Student: The target is a bacterial HTH marR-type domain-containing protein: MAKRKKEIQVGVRNEKDIRREVIAAWKAAERGESPKRPVERIYFTDVATLLKTLTNRRYDLLHSLRHKGPMSARALSQLLERDYKNVHTDVKALLQIGLIETDKDGRFYVPWDRISTEIELAA

The starting binder is a nanobody, numbered sequentially along its chain: QVQLQESGGGLVQAGGSLRLSCKASGITRRGFTFTWYRQAPGKERELVALIQVFGLPITVDSVKGRFTISRDNVQNTVYLEMNNLKPEDTAVYYCNAYSRAEGGFYWGQGTQVTVSS

Backbone model:
């Protein structure tokens, strides 16, 4: 449902914590419990991988695509005044992580209003 | 509605390999975590491997180095490559999709893997 502000949470968790969360969610669902915070979450296993994935250029791409609406990779490269191959690479990476999607006409778009990030230092 | 269809199970000799597939339909494009579970007769269902939309694949210690989970987000298909299979890997393997935003857990029908000694 697209009525509410759509948010995706991107974070860093080690493998044990990710496994624990998935198992806990499974057990809670068996008890008939709903998620306490129904916001999509995507975890990287370390900060270096997160930073390699969400680069400044990829953020600029996300921002422009959200602002201008659905478009092709070619149109996006022209808008950003960047080389098509590099833009296409960034689009593929962002598709793979779920930060952009493709509509029925094959154009790319950003479905999210907010991307929030949390990195826990005390762990 | 999300539906999962597993395939690729069967009978294989110890040391052999199998590739399981899980085709998802009705999947939203927003960060489903896909998980392979297995259940041997008389045992509890246990997690084997999981993969988020982009995250590194995660396997449990008992299959680390032998099993590899991967996903194709364009085809909405999840794979479990199982190598160096052992009789203790004999189980029904289930594909699962979970979305925190939707709160739903969706299960496939299961595919039997039998490893003979």
């Amino acid at each position: 449902m697209a009525k509410r502000k759509k948010e995706i949470q991107v974070g860093v968790r080690n493998e044990k914590d990710i496994r624990r969360e998935v198992i806990a969610a499974w057990k809670a669902a068996e008890r008939g419990e709903s998620p306490k915070r129904p916001v999509e979450r995507i975890y990287f296993t370390d900060v270096a991988t997160l930073l390699k994935t969400l680069t400044n250029r990829r953020y600029d791409l996300l921002h422009s695509l959200r602002h201008k609406g659905p478009m092709s990779a070619r149109a996006l490269s022209q808008l950003l005044e960047r080389d098509y191959k590099n833009v296409h690479t960034d689009v593929k990476a962002l598709l793979q992580i779920g930060l952009i999607e493709t509509d029925k006409d094959g154009r790319f778009y950003v479905p999210w209003d907010r991307i929030s990030t949390e990195i826990e230092l005390a762990a | 509605q999300v539906q999962l269809q597993e395939s690729g199970g069967g009978l294989v000799q110890a040391g052999g390999s199998l590739r399981l597939s899980c085709k998802a339909s009705g999947i939203t494009r927003r960060g489903f975590t896909f998980t392979w579970y297995r259940q041997a007769p008389g045992k509890e269902r246990e997690l084997v491997a999981l993969i988020q939309v982009f995250g590194l694949p995660i396997t449990v210690d008992s299959v680390k180095g032998r099993f590899t989970i991967s996903r194709d987000n364009v085809q909405n298909t999840v794979y479990l490559e199982m190598n160096n299979l052992k009789p203790e890997d004999t189980a029904v393997y289930y594909c699962n999709a979970y979305s925190r935003a939707e709160g739903g857990f969706y299960w496939g029908q299961g595919t039997q893997v039998t490893v003979s000694s």

Where do they meet?

Tutor: Every structure and binding effect here is computed, with nothing measured. The binder's framework, CDR2 and CDR3 cover a target helix bearing Ile18, Val22 and Trp26. CDR2 and CDR3 also reach the target's Glu40 to Tyr43 strand, while CDR2 touches its Ile97 and CDR1 pairs with its Glu101.

Student: Is this binder improved by mutating Leu56 to Thr in CDR2?

Tutor: It appears not; predicted binding hardly changes, so the baseline, our best design so far, stays. Leu56 only grazes the target's Thr45, and threonine sits more closely against it. Meanwhile, binder Phe54 loses target Ile42, so gains and losses may cancel.

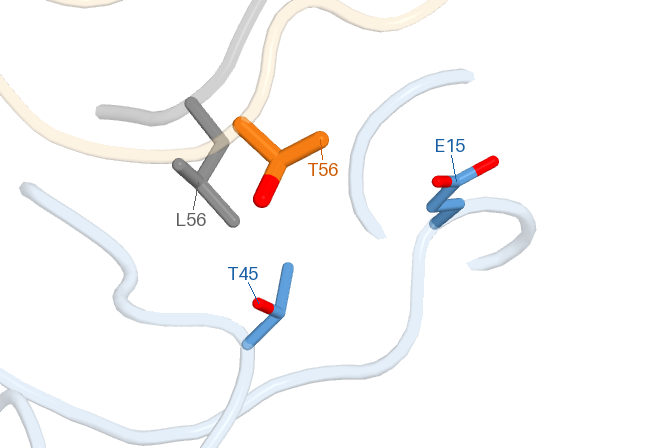
Leu56 to Thr near target Glu15 and Thr45, with the old side chain gray, the new one orange and target residues blue. These views use one predicted model apiece and draw its polar contacts as dashes; the discussion ignores those that don't recur across predictions.

Student: Can you tell me whether Phe54 to Pro damages the interface?

Tutor: No, it likely benefits binding, and this variant becomes the baseline. Phenylalanine lies against the target's Ile42 and Ile97, whereas proline rests on Gln96. Binder Gln52 gains a hydrogen bond to the target's Arg41 backbone. Proline restricts backbone motion, so it may hold CDR2 in a useful shape.

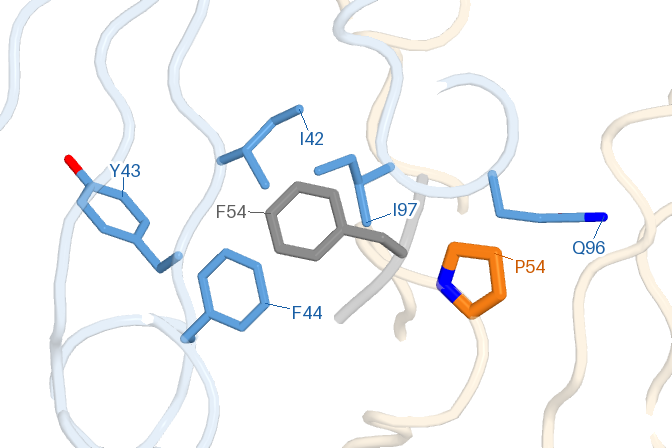
Phe54 to Pro, with target Ile42, Gln96 and Ile97.

Student: What's the effect on binding of Tyr98 to Leu with Phe105 to Ser?

Tutor: Positive, by prediction, and both CDR3 mutations are carried forward. Leucine keeps tyrosine's contact with target Ala25, while serine only brushes Trp26 and Ala29, where phenylalanine was packed. Binder Thr33 now reaches target Val22. Shedding two rings may help the binder settle against the helix, but neither mutation can be credited alone.

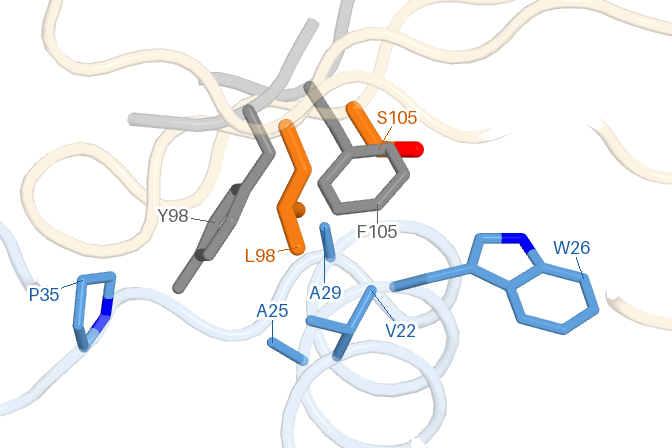
Tyr98 to Leu and Phe105 to Ser, with target Ala25, Trp26 and Ala29.

Student: Does Ile58 to Trp with Ala101 to Leu strengthen or weaken the complex?

Tutor: It is predicted to weaken it, so both are dropped. In CDR2, tryptophan keeps the target's Glu15 and Arg19 but loses Ile18. In CDR3, leucine trades alanine's fit against target Pro38, Val39 and Glu40 for Lys6. Binder Lys64 also loses its salt bridge to target Glu15. Either replacement could be too bulky.

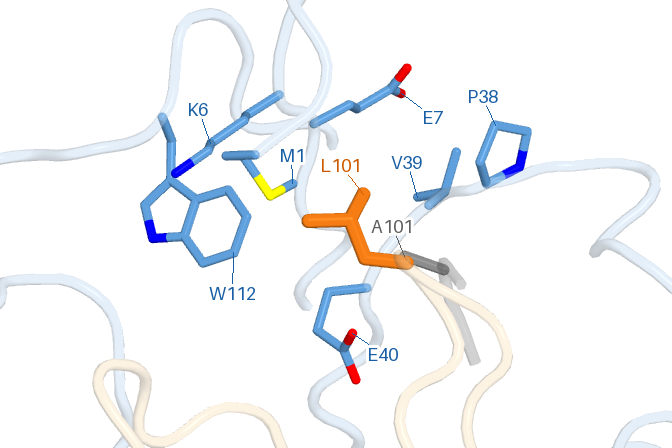
Ala101 to Leu, with target Lys6, Pro38, Val39 and Glu40.

Student: Could Glu102 to Phe weaken the interaction?

Tutor: Unlikely; predicted binding stays similar, and the baseline stands. This CDR3 glutamate scarcely reaches the target's Pro35. Phenylalanine finds target Lys6 and Trp112, but binder Ala101 loses target Pro38, perhaps offsetting the gain.

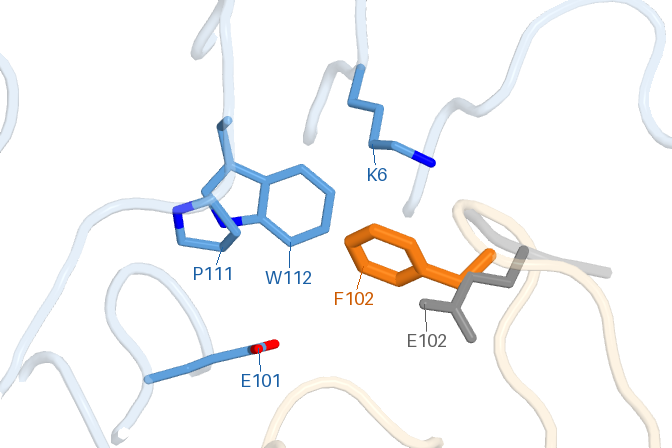
Glu102 to Phe near target Lys6 and Trp112, with the old binder overlaid on the new pose.

Student: Categorise Ala101 to Ser: affinity-enhancing, affinity-reducing or affinity-neutral.

Tutor: Affinity-neutral in the model, so alanine stays. Serine preserves the fit against target Pro38, Val39 and Glu40, and the backbone hydrogen bond to Glu40. Its hydroxyl adds another bond to Glu40, which may merely replace one made with water.

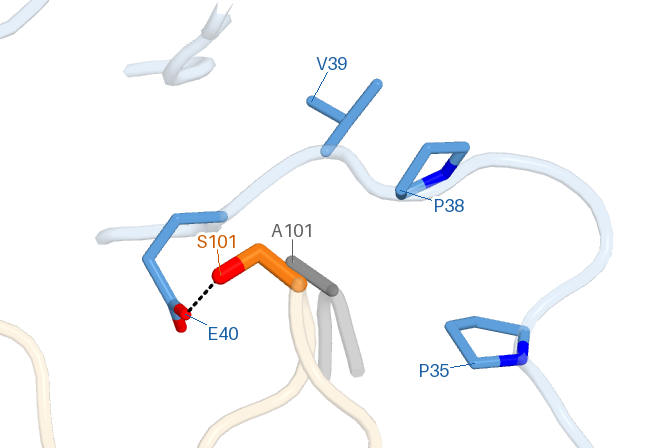
Ala101 to Ser, with target Pro38, Val39 and Glu40.

Student: Is the binder improved by Glu102 to Ile?

Tutor: It appears not; predicted binding is about the same, and glutamate stays. Like glutamate, isoleucine only skims the target's Pro35, and it brushes Arg4 too. Binder Ala101 loses its backbone bond to target Glu40. With three quite different residues performing alike, side chain 102 seems to contribute little.

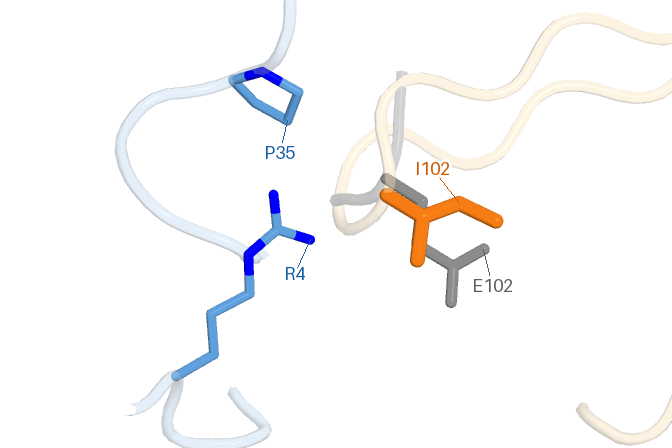
Glu102 to Ile, with target Arg4 and Pro35.

Student: Would Gln52 to Met with Arg100 to Asn damage the interface?

Tutor: Yes, binding likely suffers, and neither is kept. Binder Gln52 hydrogen-bonds to the target backbone at Arg41 and Tyr43, whereas methionine only lies against those residues. Binder Arg100 forms a salt bridge with target Glu21, which short, neutral asparagine cannot replace, though it removes a like charge near Arg41. Either polar loss could be responsible.

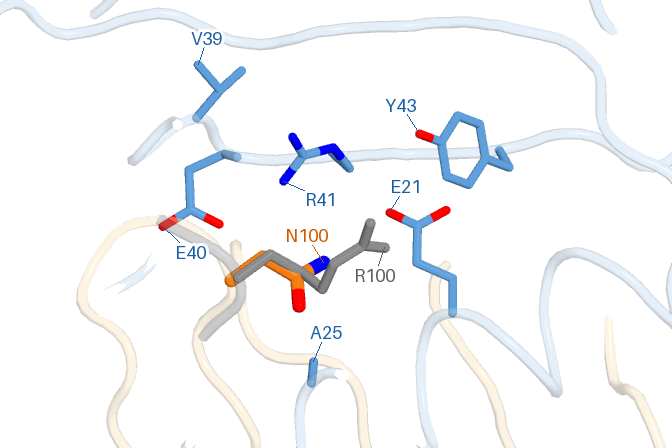
Arg100 to Asn, with target Glu21, Glu40 and Arg41.

Student: What's the effect of Pro54 to Ile?

Tutor: Negative, the model says, so proline stays. Isoleucine keeps the target's Gln96 and adds Ile42 and Ile97. However, binder Gln52 loses its bond to the target's Arg41 backbone, and binder Val53 loses target Ile97. Loop shape may matter more here than extra hydrophobic contact.

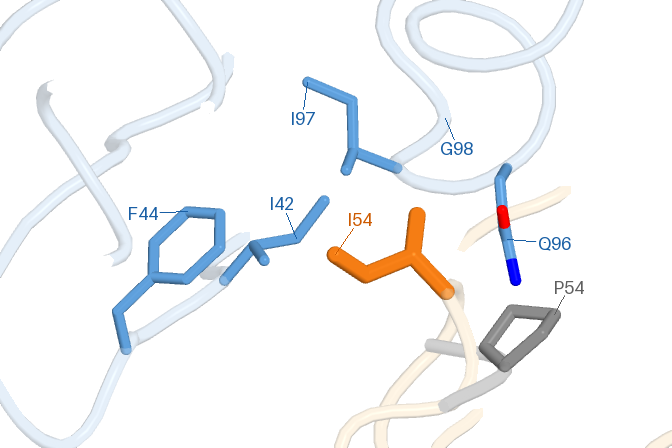
Pro54 to Ile near target Ile42, Gln96 and Ile97, with the old binder overlaid on the new pose.

Student: Does Leu50 to Pro strengthen or weaken the complex?

Tutor: It is predicted to weaken it greatly, and is discarded. The model cannot place this variant reliably, so its contacts are unknown. Leucine, at the start of CDR2, nestles against the target's Ile18, Arg19 and Val22. Proline has less reach and no backbone NH, so it may disrupt both that fit and the binder's own strand.

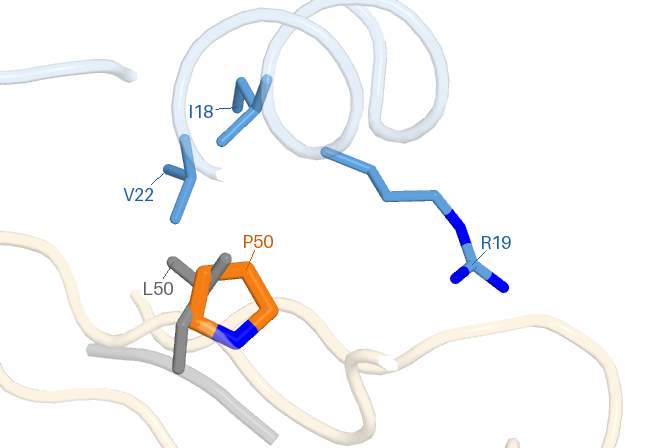
Leu50 to Pro, with target Ile18, Arg19 and Val22.

Student: Could Gly31 to Arg weaken the interaction?

Tutor: Unlikely; it is predicted to strengthen it, giving a new baseline. This CDR1 glycine hardly reaches the target's Glu40. Arginine extends along Glu40, Gly98 and Trp112, hydrogen-bonds to the Gly98 backbone and forms a salt bridge with Glu101, which binder Arg30 gives up. A long, positive side chain seems to suit this acidic patch. Elsewhere, binder Tyr37 gains a hydrogen bond to target Trp26, and binder Gly55 a backbone bond to target Gln96.

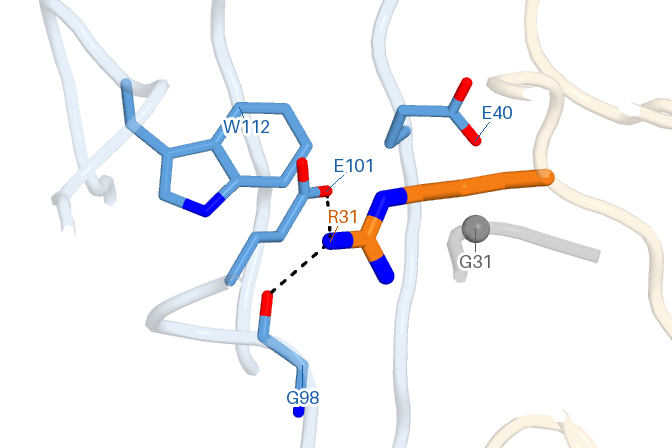
Gly31 to Arg, with target Glu40, Gly98, Glu101 and Trp112.

Student: Categorise Val53 to Gln by its effect on affinity.

Tutor: Affinity-enhancing, as modelled, and it joins the baseline. Valine touches the target's Gln96 and Ile97, while the longer glutamine lies along Ile97 and Gly98. Binder Leu56 now meets target Ile42 and Ile97, so the benefit may come from better seating of CDR2 as a whole.

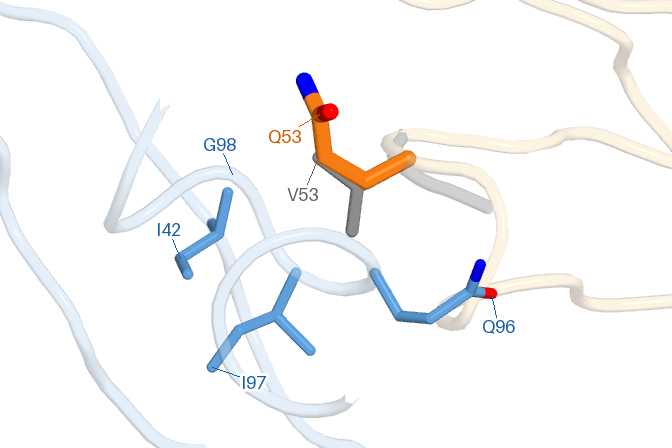
Val53 to Gln, with target Ile42, Gln96, Ile97 and Gly98.

Student: Is the binder improved by Ser105 to Asp?

Tutor: It appears not; predicted binding worsens sharply, so serine stays. In this baseline, serine rests on the target's Trp26, but the variant has no dependable pose to compare. A negative charge may be costly against that ring, with target Glu30 nearby.

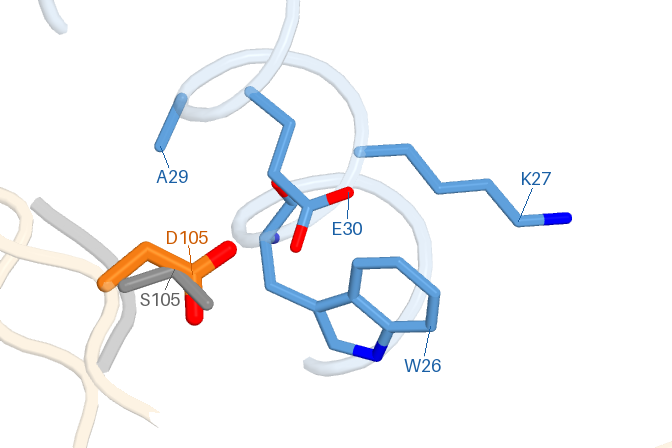
Ser105 to Asp near target Trp26 and Glu30, with the variant overlaid on the earlier pose.

Student: Can you tell me whether Gly103 to Thr damages the interface?

Tutor: Yes, binding likely suffers badly, and glycine is retained. Glycine just brushes the target's Pro35, while threonine contacts and hydrogen-bonds to Ser34. Yet binder Tyr37 loses its bond to target Trp26, and binder Leu47 and Gln53 lose target Arg19 and Gly98. CDR3 may need glycine's flexibility or small size for the rest to sit properly.

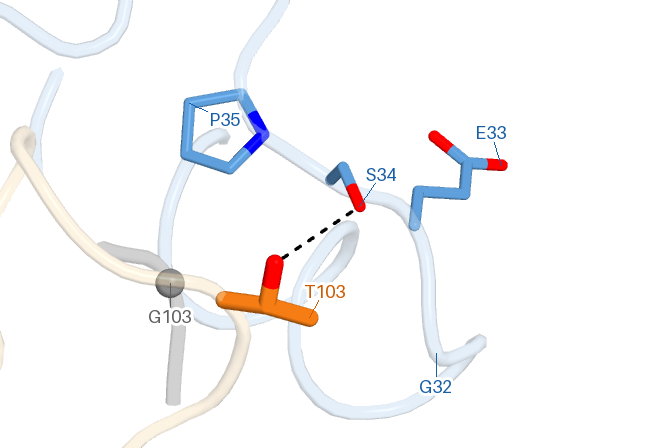
Gly103 to Thr, with target Ser34 and Pro35.

Student: What does Leu56 to Tyr do to binding?

Tutor: Negative, and strongly so in the prediction; leucine stays. It now fits against the target's Ile42, Phe44 and Ile97, of which tyrosine keeps only Phe44. Binder Gly55 also loses its backbone bond to target Gln96. Smaller threonine is tolerated in the starting design, so the ring's bulk may be the problem.

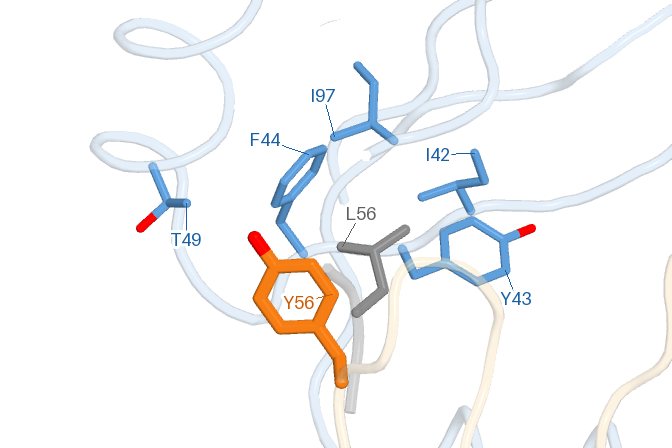
Leu56 to Tyr, with target Ile42, Phe44 and Ile97.

Student: Does Leu50 to Trp strengthen or weaken the complex?

Tutor: It weakens the modelled complex greatly, and is dropped. Tryptophan keeps the target's Ile18, Arg19 and Val22 and adds Glu15. But binder Tyr37 and Lys64 lose their polar links to target Trp26 and Glu15, and binder Leu98 loses target Val22. The ring may prop the surfaces apart. Taken with proline's result, this suggests a close requirement for leucine's size and shape.

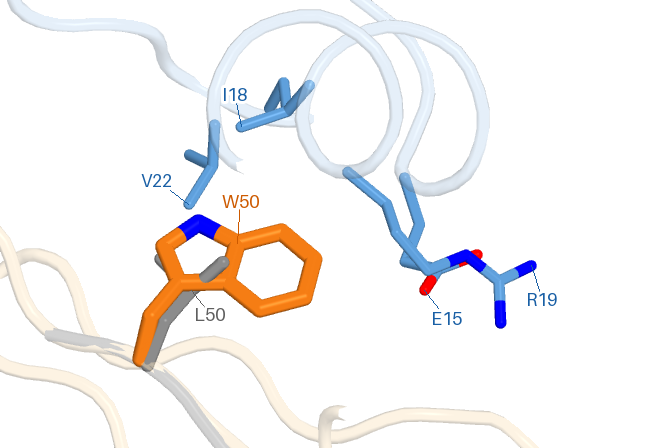
Leu50 to Trp, with target Glu15, Ile18, Arg19 and Val22.

Student: Could Pro54 to Thr weaken the interaction?

Tutor: Yes, it likely weakens it severely, so proline remains. Threonine leaves the target's Gln96 for Ile42, Phe44 and Ile97, while binder Arg31 and Tyr37 lose their hydrogen bonds to target Gly98 and Trp26. Phenylalanine, isoleucine and threonine all reach Ile42 and Ile97 yet trail proline, which again points to loop shape.

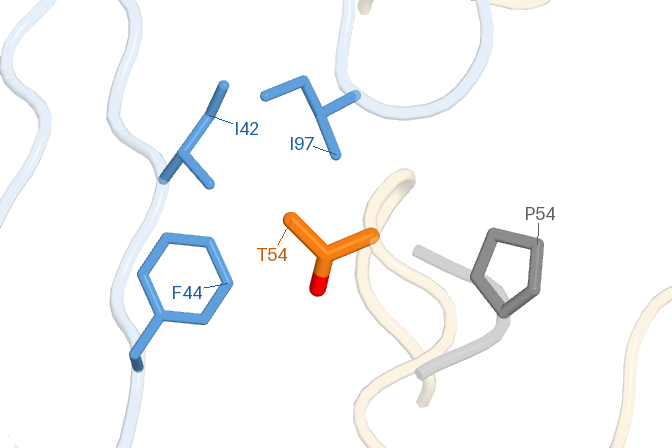
Pro54 to Thr near target Ile42, Phe44 and Ile97, with the old binder overlaid on the new pose.

Student: How would you categorise Gln52 to Trp?

Tutor: Strongly affinity-reducing, by prediction, so it is not kept. Glutamine hydrogen-bonds to the target's Tyr43 backbone. Tryptophan instead bonds to the Arg41 backbone and presses on Val22, and the whole binder shifts. Binder Gln53 takes over the Tyr43 bond, but binder Tyr37 loses its bond to target Trp26. The ring is probably too large for the original arrangement.

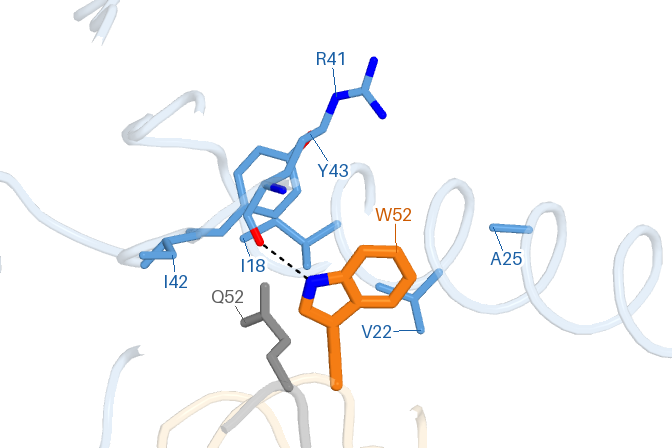
Gln52 to Trp, with target Val22, Arg41 and Tyr43.

Student: Which design is best overall?

Tutor: The one combining Gly31 to Arg, Val53 to Gln, Phe54 to Pro, Tyr98 to Leu and Phe105 to Ser. It is predicted to bind far better than the start, with a confidently modelled interface: QVQLQESGGGLVQAGGSLRLSCKASGITRRRFTFTWYRQAPGKERELVALIQQPGLPITVDSVKGRFTISRDNVQNTVYLEMNNLKPEDTAVYYCNALSRAEGGSYWGQGTQVTVSS

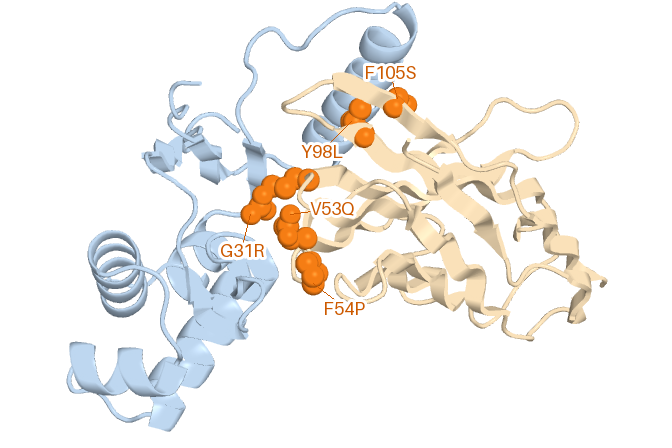
The final complex, with the target pale blue, the binder pale orange and side chains that differ from the start as orange spheres.

Student: So what does this target want from a binder?

Tutor: Against its helix, the predictions favor moderately sized hydrophobic residues at binder positions 50, 58 and 98, with Tyr37, Ser105 and Trp107 around the target's Trp26. In CDR2, they favor Gln52 bonding to the target strand, Gln53 along target Ile97 and Gly98, proline at 54, and Leu56 against target Ile42, Phe44 and Ile97. Binder Arg31, Lys64 and Arg100 supply positive partners for target Glu101, Glu15 and Glu21, respectively. In CDR3, the predictions favor a small residue at 101 and glycine at 103, while 102 is tolerant.

They argue against large rings at 50, 52 and 56, proline at 50, aspartate at 105, and new local contacts that come at the expense of established ones elsewhere.